# Tuning an antibody against a bacterial heavy-metal-associated domain

The target, a bacterial heavy-metal-associated domain-containing protein: MDTTILVVEQLRDRPTADRLRRLLDGEPGVAGVVALEERGEIYVKHNPARTPYTRLLARLEGEGFRARVKL

The starting antibody Fv: VH: EVQLVESGGGLVKPGGSLKLSCAASGFTFSDYDMSWVRQSPEKRLEWVAEVYSDGSRKYYPDTLTGRFTISRDNAKNTLYLEMTSLRSEDTAMYYCASTNTKHVYWGQGTLVTVSA VL: DIVMTQSPSSLAVSVGEKVTMSCRSSQSLSDSDLFKAMIAWFQQKPGQSPKMLIYWLSKRASGVPDRFTGSGSGTDFTLTISSVQAEDLAVYYCKQGYKTPTFGGGTKLEIK

The predicted pose of the binder on its target:
């Protein structure tokens, strides 16, 4: 299991945080999601063999979000 | 080699102002979220401010909001901290640091002394 | 803010001894595995700036010897040095990165 921190430009309020959490929880290799609208950050616990962080980024971009990995 | 070099510290009276600078080299500055961390004379470490790599978001602890302003100039590879309404409890060594979890770089610090 | 409490405040050991120091948080997240990923340890040698030792609870930073081990769960976290060397003389700080990052008060390691 890896933890990836994603910065999402549009993450600025609770409704967006809730939408993002539900979206990423739906990915098969994701085991936990915490979204922090105060900081525009999402912490994702995931199995990288099933769902690498590049797939997480692609899913968010496919839904119209601008995201990057926080290194 | 990575370098972060702070400057602008000194002696200032309570209520005064200072602007700190941090010159970065040896890495792609615009890829890094940057922060200021201070260390008191009692050696306690305290996060002071953070700015995202593109300058889009800035964060402060509630106790410092309104007095401290972080900024960056990616064209000059420079991070800034503007401090106003300084108090004796702001006396510390001020470090600039990268915020990234895997690649954390720290400068050597610049000393700020707030004393009457 | 989450308060990080380190113990002991100081200790002294001989070269080759095992050292364990603790860091406790005042709270965690409902997903404690995510909170563990926000835990880091820093080493500050005399006259130097802090440097990252451990990130993501247990991952060693580049160039950090494998005698340094980070671990923990819930609100209780530990740094272990399996065989202390003379160059390990330092203050060690834990840090949590949830919302407002906060540091522990430090543990000073001295060599007898």
């Amino acid at each position: 299991m890896d933890t990836t921190i994603l910065v999402v430009e549009q993450l600025r309020d609770r409704p967006t945080a809730d939408r993002l959490r539900r979206l990423l929880d739906g990915e098969p290799g994701v085991a936990g999601v915490v979204a922090l609208e105060e900081r525009g950050e999402i912490y994702v616990k995931h199995n990288p063999a099933r769902t690498p962080y590049t797939r997480l980024l692609a899913r968010l971009e496919g839904e119209g979000f601008r995201a990057r990995v926080k290194l | 080699e990575v370098q972060l070099v702070e400057s602008g510290g000194g002696l200032v009276k309570p209520g005064g102002s200072l602007k700190l600078s941090c010159a970065a080299s040896g890495f792609t500055f615009s890829d890094y979220d940057m922060s200021w961390v201070r260390q008191s004379p009692e050696k306690r470490l305290e996060w002071v401010a953070e700015v995202y790599s593109d300058g889009s978001r800035k964060y402060y602890p509630d106790t410092l909001t309104g007095r401290f302003t972080i900024s960056r100039d990616n064209a000059k590879n420079t991070l800034y901290l503007e401090m106003t309404s300084l108090r004796s409890e702001d006396t510390a060594m001020y470090y600039c640091a990268s915020t990234n979890t895997k690649h954390v770089y720290w400068g050597q610090g610049t000393l700020v002394t707030v004393s009457a | 803010d989450i308060v990080m409490t380190q113990s002991p405040s100081s200790l002294a050991v001989s070269v080759g001894e095992k050292v364990t120091m603790s860091c406790r948080s005042s709270q965690s997240l409902s997903d404690s595995d995510l909170f563990k990923a926000m835990i880091a340890w820093f080493q500050q040698k005399p006259g130097q700036s802090p440097k990252m030792l451990i990130y993501w609870l247990s991952k060693r930073a580049s160039g950090v010897p494998d005698r340094f081990t980070g671990s923990g769960s819930g609100t209780d976290f530990t740094l272990t040095i399996s065989s202390v060397q003379a160059e390990d003389l330092a203050v060690y700080y834990c840090k949590q990165g949830y919302k407002t990052p906060t540091f522990g008060g430090g543990t000073k390691l001295e060599i007898k």

The site is a set of strands and adjoining loops, with hydrophobic residues such as Ile5, Val7, Tyr43 and Leu71 beside charged ones such as Arg39, Glu41, Arg68 and Lys70. Antibody residues carry H: (heavy) or L: (light), while target residues have no prefix. Numbering is sequential along each chain.

All structures here come from a model, and all effects on binding are predicted from them rather than measured. Each trial alters the best design so far, called the reference, and is compared with it.

## Trial 1: H:V104Y

H:V104Y, in CDR-H3, leaves computed binding about level. Neither valine nor the larger tyrosine keeps a steady contact with the target, so the ring seems to have nothing to engage. The starting design remains the reference.

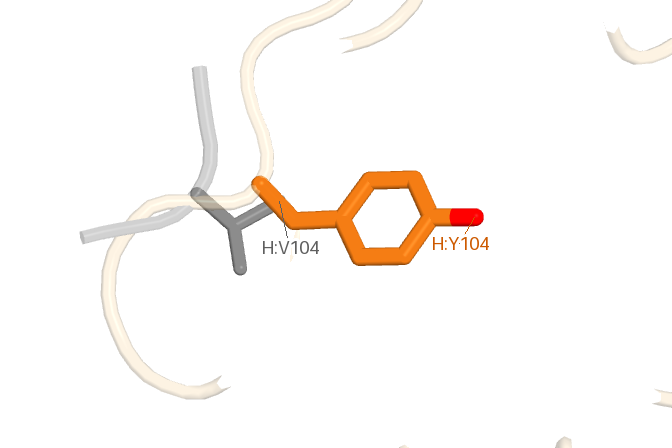
H:V104Y, with no target residue near enough to draw; close-ups show old side chains in gray, new ones in orange and target residues in blue. These views use one predicted model apiece and draw its polar contacts as dashes; the description keeps to bonds found in a majority of the models.

## Trial 2: H:R57Q, H:N100W, H:T101I and L:K99Q

Together, H:R57Q, H:N100W, H:T101I and L:K99Q are predicted to destabilize the complex. In the reference, H:Arg57 hydrogen-bonds to the backbone of Glu9 and Leu11, H:Asn100 and H:Thr101 meet Leu71, and L:Lys99 forms a salt bridge with Glu38. The model cannot place the variant reliably, so its contacts are unknown and no one change can be blamed. None is kept.

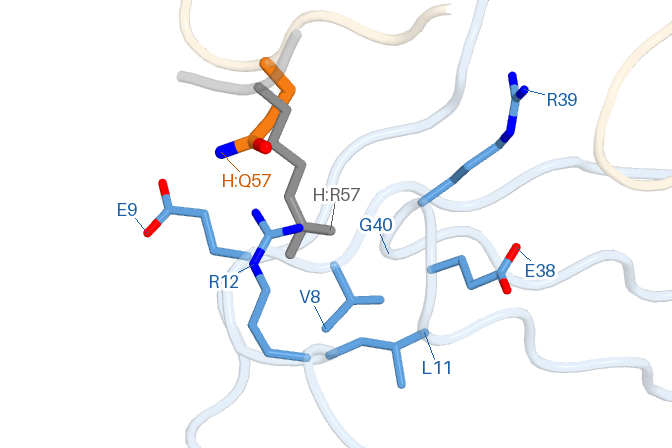
H:R57Q with target residues including Glu9, Leu11, Arg12 and Arg39.

## Trial 3: H:T101N and L:M38R

The predicted effect of H:T101N with L:M38R is positive. In CDR-H3, asparagine retains threonine's backbone hydrogen bond with Leu71 and also rests against that residue. In CDR-L1, methionine lay against Tyr43; arginine does too, but also reaches Ile5 and hydrogen-bonds to Tyr43. Its long stem and polar tip plausibly suit this partly hydrophobic surface, though either change could be responsible. Both enter the reference.

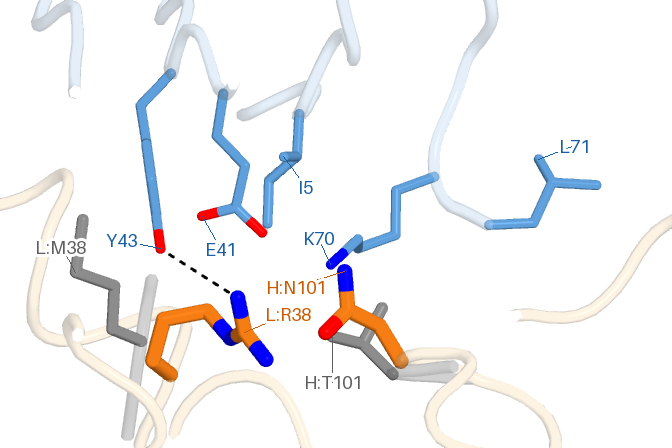
L:M38R and H:T101N with Ile5, Glu41, Tyr43, Lys70 and Leu71.

## Trial 4: H:K102L

H:K102L is expected to enhance affinity. This CDR-H3 lysine only grazed Leu71, whereas leucine settles against Tyr53, Val69 and Leu71. That patch is largely nonpolar, so it probably prefers an uncharged side chain, which costs less to withdraw from water. The change is carried forward.

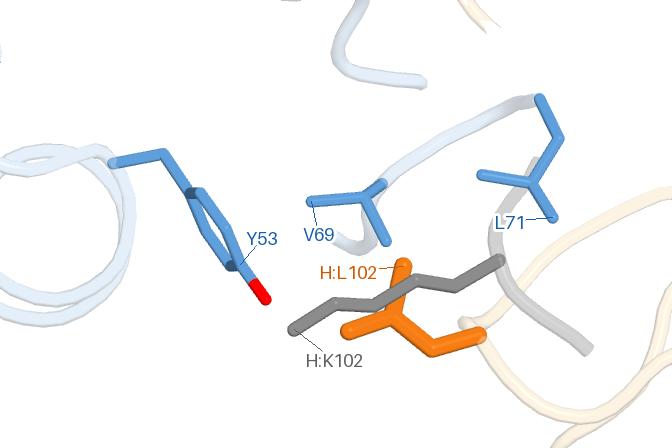
H:K102L with Tyr53, Val69 and Leu71, the old binder overlaid on the new pose.

## Trial 5: L:D33E

Computed binding goes down with L:D33E, in CDR-L1. Glutamate, one carbon longer than aspartate, keeps both the packing and the salt bridge with Lys45. Heavy-chain contacts are gained and lost elsewhere, but nothing local explains the result. The reference keeps aspartate.

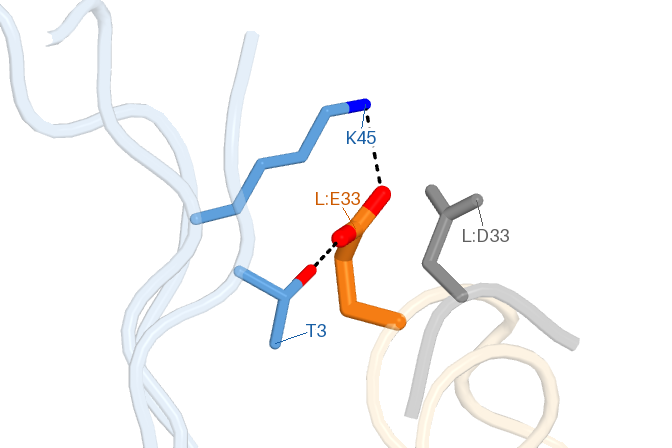
L:D33E with Thr3 and Lys45.

## Trial 6: L:A37P

With L:A37P, the antibody is less likely to bind, by the model. Alanine in CDR-L1 sat against Thr3, while proline has no lasting contact. The pose shifts, L:Phe35 takes over at Thr3, and L:Asp31 loses its salt bridge with Lys45. Proline restricts the backbone and may reshape the loop. The change is dropped.

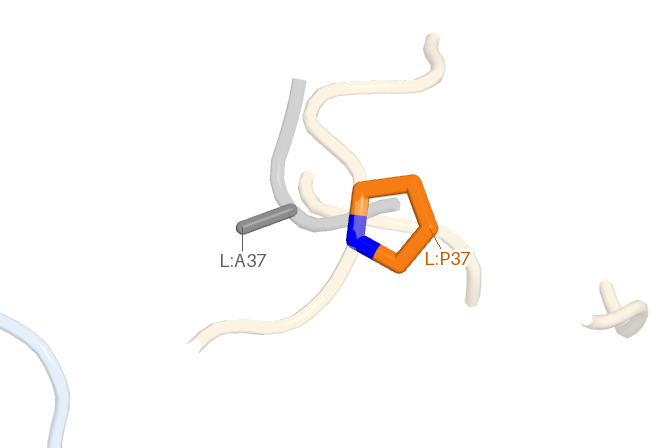
L:A37P, the old binder overlaid on the new pose, with no target residue in drawing range.

## Trial 7: H:V104Y

Tried on the current reference, H:V104Y has a negative predicted effect. Valine now brushes Leu71, and tyrosine loses even that. Hydrogen bonds from H:Tyr52 to Lys70 and H:Ser56 to Arg12 also disappear as other contacts form. The cause is unclear, but the contrast with trial 1 suggests that the surrounding sequence matters. Valine stays.

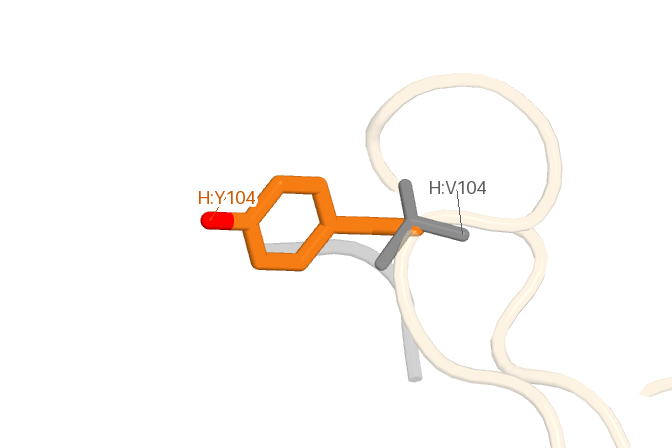
H:V104Y, the old binder overlaid on the new pose, with no target residue close enough to show.

## Trial 8: H:Y52R, H:L102V, L:L34Y and L:R38L

Combining H:Y52R, H:L102V, L:L34Y and L:R38L is expected to reduce affinity sharply. Arginine at H:52, in CDR-H2, keeps tyrosine's contacts with Val7 and the Arg39 backbone and pairs with Glu41, but brings positive charge near Arg39, Arg68 and Lys70. The shorter H:Val102 scarcely reaches leucine's patch.

L:Tyr34 covers Val34 and Tyr43 as leucine did, and L:Leu38 still meets Ile5 and Tyr43 but cannot make arginine's hydrogen bond to the Leu71 backbone. Repulsion and thinner packing are plausible causes, though neither is isolated. The reference stands.

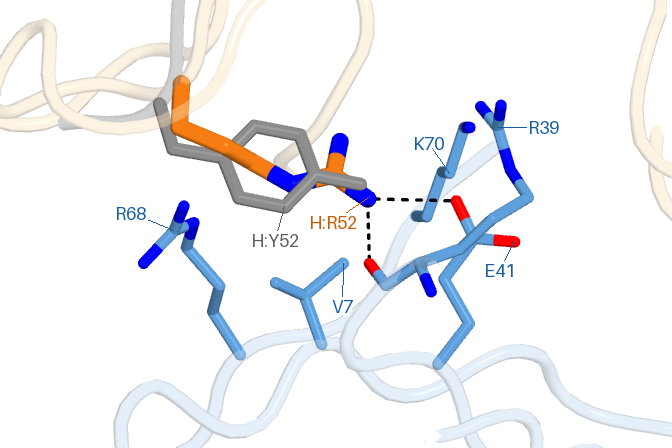
H:Y52R with Val7, Arg39, Glu41, Arg68 and Lys70.

## Trial 9: H:R57F

H:R57F is predicted to destabilize the complex severely. The CDR-H2 arginine hydrogen-bonds to the backbone of Leu11, Glu37 and Arg39. Phenylalanine lies against Arg12, Arg39 and Gly40 but has no side-chain donor. Those bonds apparently matter more than the added packing or the removal of a like charge beside Arg12. Arginine is retained.

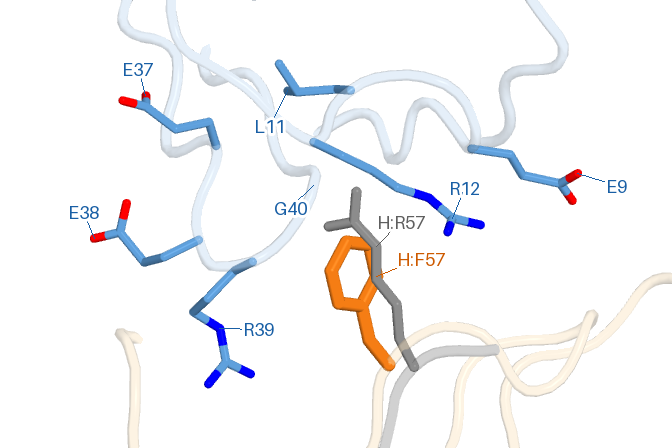
H:R57F with Glu9, Leu11, Arg12 and the stretch from Glu37 to Gly40.

## Trial 10: H:N100Q

Computed binding goes up with H:N100Q, in CDR-H3. Asparagine leaned on Arg68, yet the longer glutamine holds no steady contact. Meanwhile, H:Asp33 packs against Arg68, H:Tyr52 against Arg39, and the H:Ser30 backbone hydrogen-bonds to Arg66. The benefit may be indirect, with neighboring loops seating better. This variant becomes the reference.

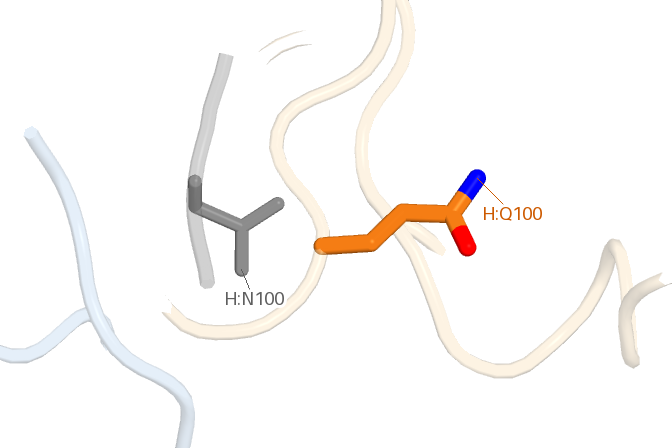
H:N100Q, the old binder overlaid on the new pose, with no target residue near enough to draw.

## Trial 11: H:L102D and L:D33E

The pair H:L102D and L:D33E has a strongly negative predicted effect. Aspartate at H:102 gives up leucine's contact with Tyr53 and only skims Leu71. Glutamate at L:33 loses the Lys45 salt bridge, and the pose moves. A charge beside the nonpolar patch is probably costly, but L:D33E was already unfavorable alone, so the shares are uncertain. Neither is adopted.

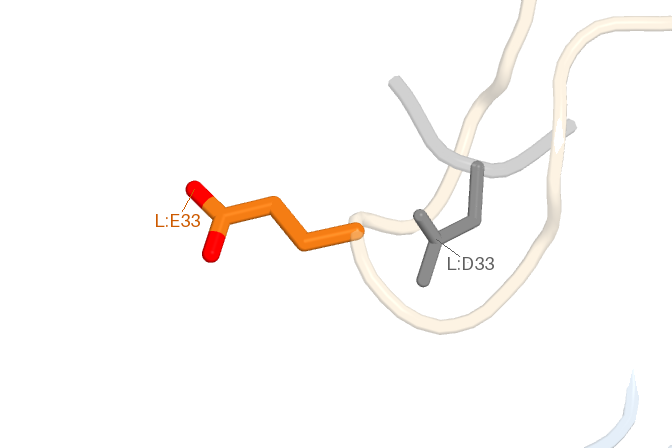
L:D33E, the old binder overlaid on the new pose, with no target residue in drawing range.

## Trial 12: H:T99V, H:V104Y, L:D31N and L:K99N

H:T99V, H:V104Y, L:D31N and L:K99N together make the antibody more likely to bind, by the model. H:Val99 rests on Leu71 as threonine did. H:Tyr104 and L:Asn31 lose their predecessors' faint contacts with Leu71 and Val34, respectively. In CDR-L3, L:Asn99 gives up lysine's salt bridge with Glu38 and just grazes Arg39.

The changed residues thus offer little explanation. The gain may come from elsewhere: L:Arg38 now pairs with Glu41 and L:Thr100 hydrogen-bonds to Arg39, although H:Glu50 loses its salt bridge with Arg39 and L:Asp33 its bridge with Lys45. All four changes join the reference.

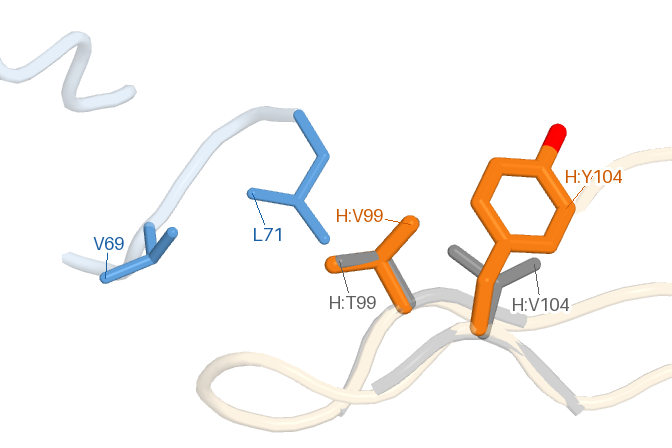
H:T99V and H:V104Y with Val69 and Leu71.

## Trial 13: H:L102T

H:L102T is predicted to be roughly neutral. Threonine, though smaller and more polar, preserves leucine's contact with Tyr53, and L:Trp56 now touches that residue too. The position seems to need an uncharged side chain that reaches Tyr53, rather than leucine specifically. The reference keeps leucine.

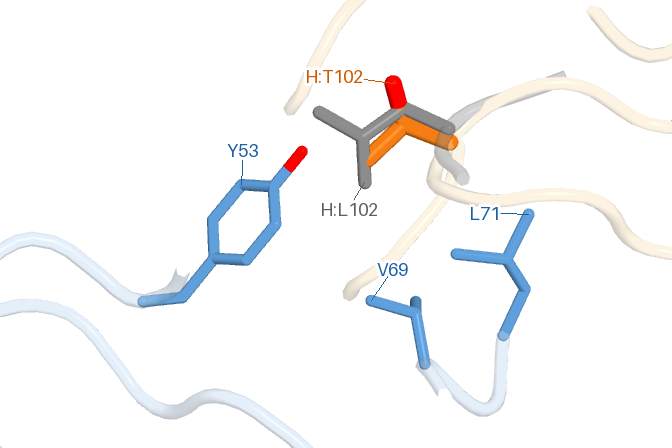
H:L102T with Tyr53, Val69 and Leu71.

## Trial 14: L:N99K

Restoring lysine with L:N99K hardly moves computed binding. Both residues merely brush Arg39, and the earlier salt bridge with Glu38 does not return. Asparagine stays, although it appears unnecessary for the gain in trial 12.

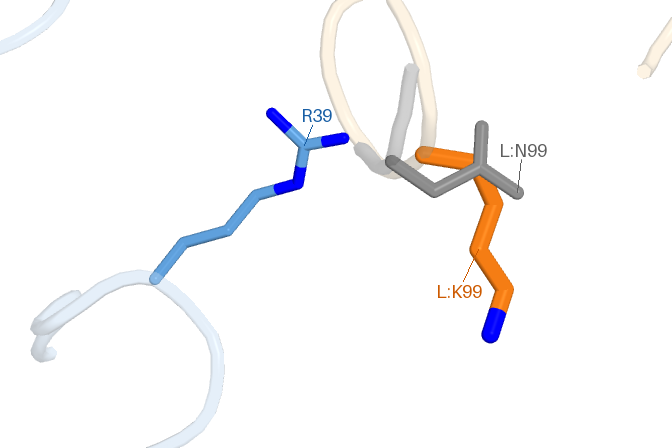
L:N99K with Arg39.

## Trial 15: H:D31H, H:E50T, H:S53G and H:R57P

Computed binding falls steeply with H:D31H, H:E50T, H:S53G and H:R57P. Histidine at H:31, in CDR-H1, is as marginal to Arg68 as aspartate was. The other changes strip CDR-H2 of the H:Glu50 salt bridge with Lys70, the H:Ser53 hydrogen bonds to Glu9 and Arg66, and the H:Arg57 bonds to the target's backbone. Their replacements make no steady contact, and the pose shifts. Losing this polar network probably explains the drop, though the parts cannot be separated. The set is discarded.

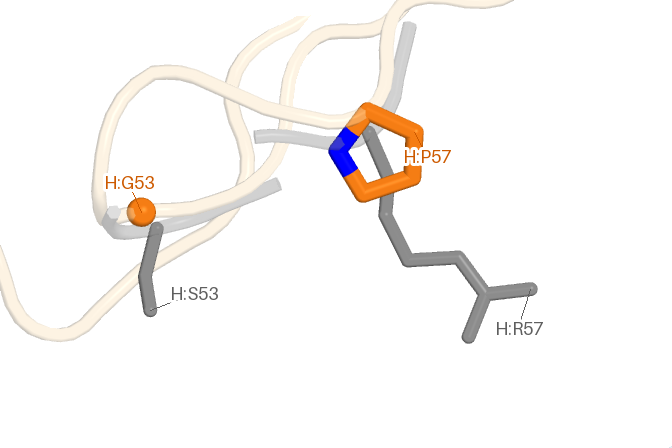
H:R57P and H:S53G, the old binder overlaid on the new pose, with no target residue close enough to show.

## Trial 16: H:V99T

Reverting with H:V99T is expected to leave affinity much the same. Valine and threonine have similar branched shapes, and both sit against Leu71, so shape may count more than polarity here. Valine remains, but it too seems dispensable for the gain in trial 12.

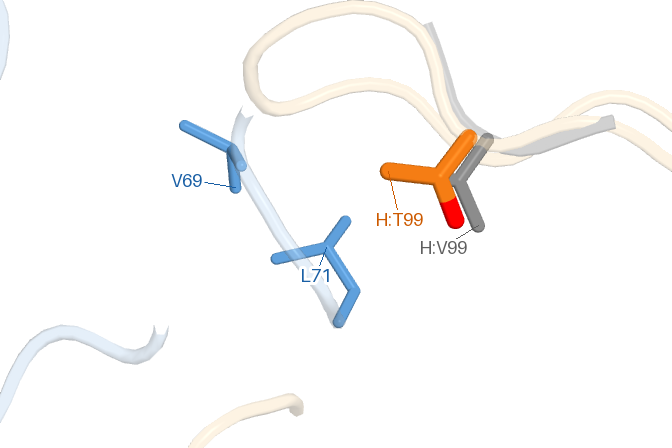
H:V99T with Val69 and Leu71.

## Trial 17: H:E50S and H:Y52F

H:E50S with H:Y52F is predicted to destabilize the complex greatly. The short, neutral serine loses glutamate's salt bridge with Lys70. Phenylalanine keeps Val7 and touches Glu9, but lacks tyrosine's hydroxyl and lets go of Arg39, including the hydrogen bond to its backbone. H:Arg57 and H:Tyr59 also lose bonds to the Glu38 backbone, suggesting that these CDR-H2 contacts support one another. Neither change is tested alone, and neither is kept.

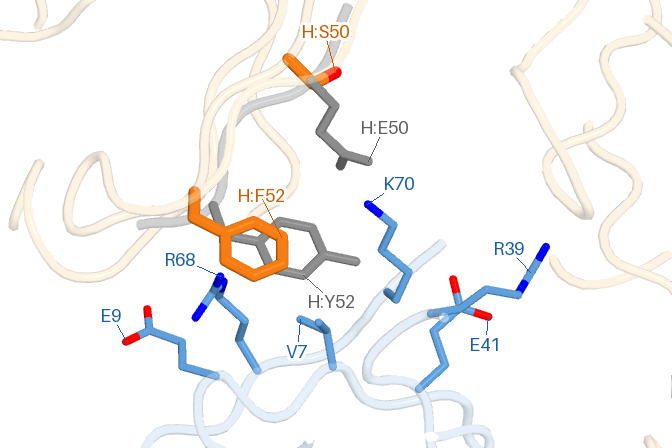
H:Y52F and H:E50S with Val7, Glu9, Arg39, Glu41, Arg68 and Lys70.

## The resulting design

The best design is the reference from trial 12: VH: EVQLVESGGGLVKPGGSLKLSCAASGFTFSDYDMSWVRQSPEKRLEWVAEVYSDGSRKYYPDTLTGRFTISRDNAKNTLYLEMTSLRSEDTAMYYCASVQNLHYYWGQGTLVTVSA VL: DIVMTQSPSSLAVSVGEKVTMSCRSSQSLSNSDLFKARIAWFQQKPGQSPKMLIYWLSKRASGVPDRFTGSGSGTDFTLTISSVQAEDLAVYYCKQGYNTPTFGGGTKLEIK

It carries H:T99V, H:N100Q, H:T101N, H:K102L, H:V104Y, L:D31N, L:M38R and L:K99N. Its predicted binding is far better than that of the starting antibody, and the model is confident of its interface.

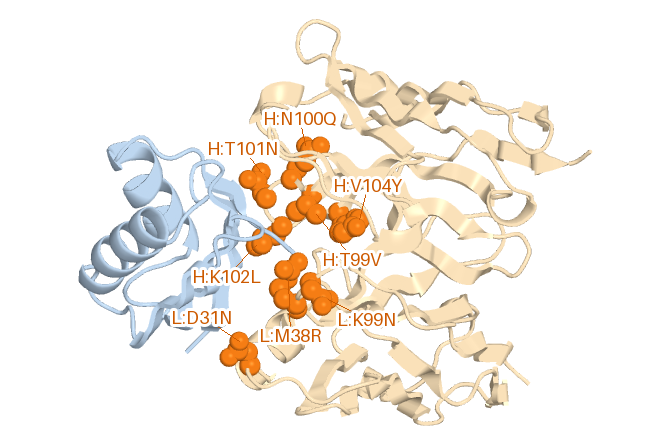
The whole final complex, with the target in pale blue, the binder in pale orange and side chains that differ from the start as orange spheres.

## What this target wants from a binder

The predictions favor a polar grip from CDR-H2. The clearest case is arginine at H:57, donating hydrogen bonds to the target's loop backbones. Evidence from combined changes also supports an acid at H:50 for Lys70, tyrosine at H:52 for Val7 and Arg39, and serine at H:53 for Glu9 and Arg66. Nearby, H:Asp33 pairs with Arg68.

On the nonpolar side, they favor an uncharged residue at H:102 that reaches Tyr53, and valine or threonine at H:99 against Leu71. L:Trp56, never varied, covers Ile5, Val69 and Leu71. Arginine at L:38 spans both chemistries, lying on Ile5 and Tyr43 while pairing with Glu41. Glutamine is preferred to asparagine at H:100, apparently indirectly.

The modelled results argue against stripping hydrogen-bonding groups from CDR-H2, placing a charge at H:102, introducing proline at L:37 or lengthening L:Asp33 to glutamate. Extra positive charge at H:52 is also suspect. Peripheral changes such as H:V104Y are best judged afresh in each new sequence.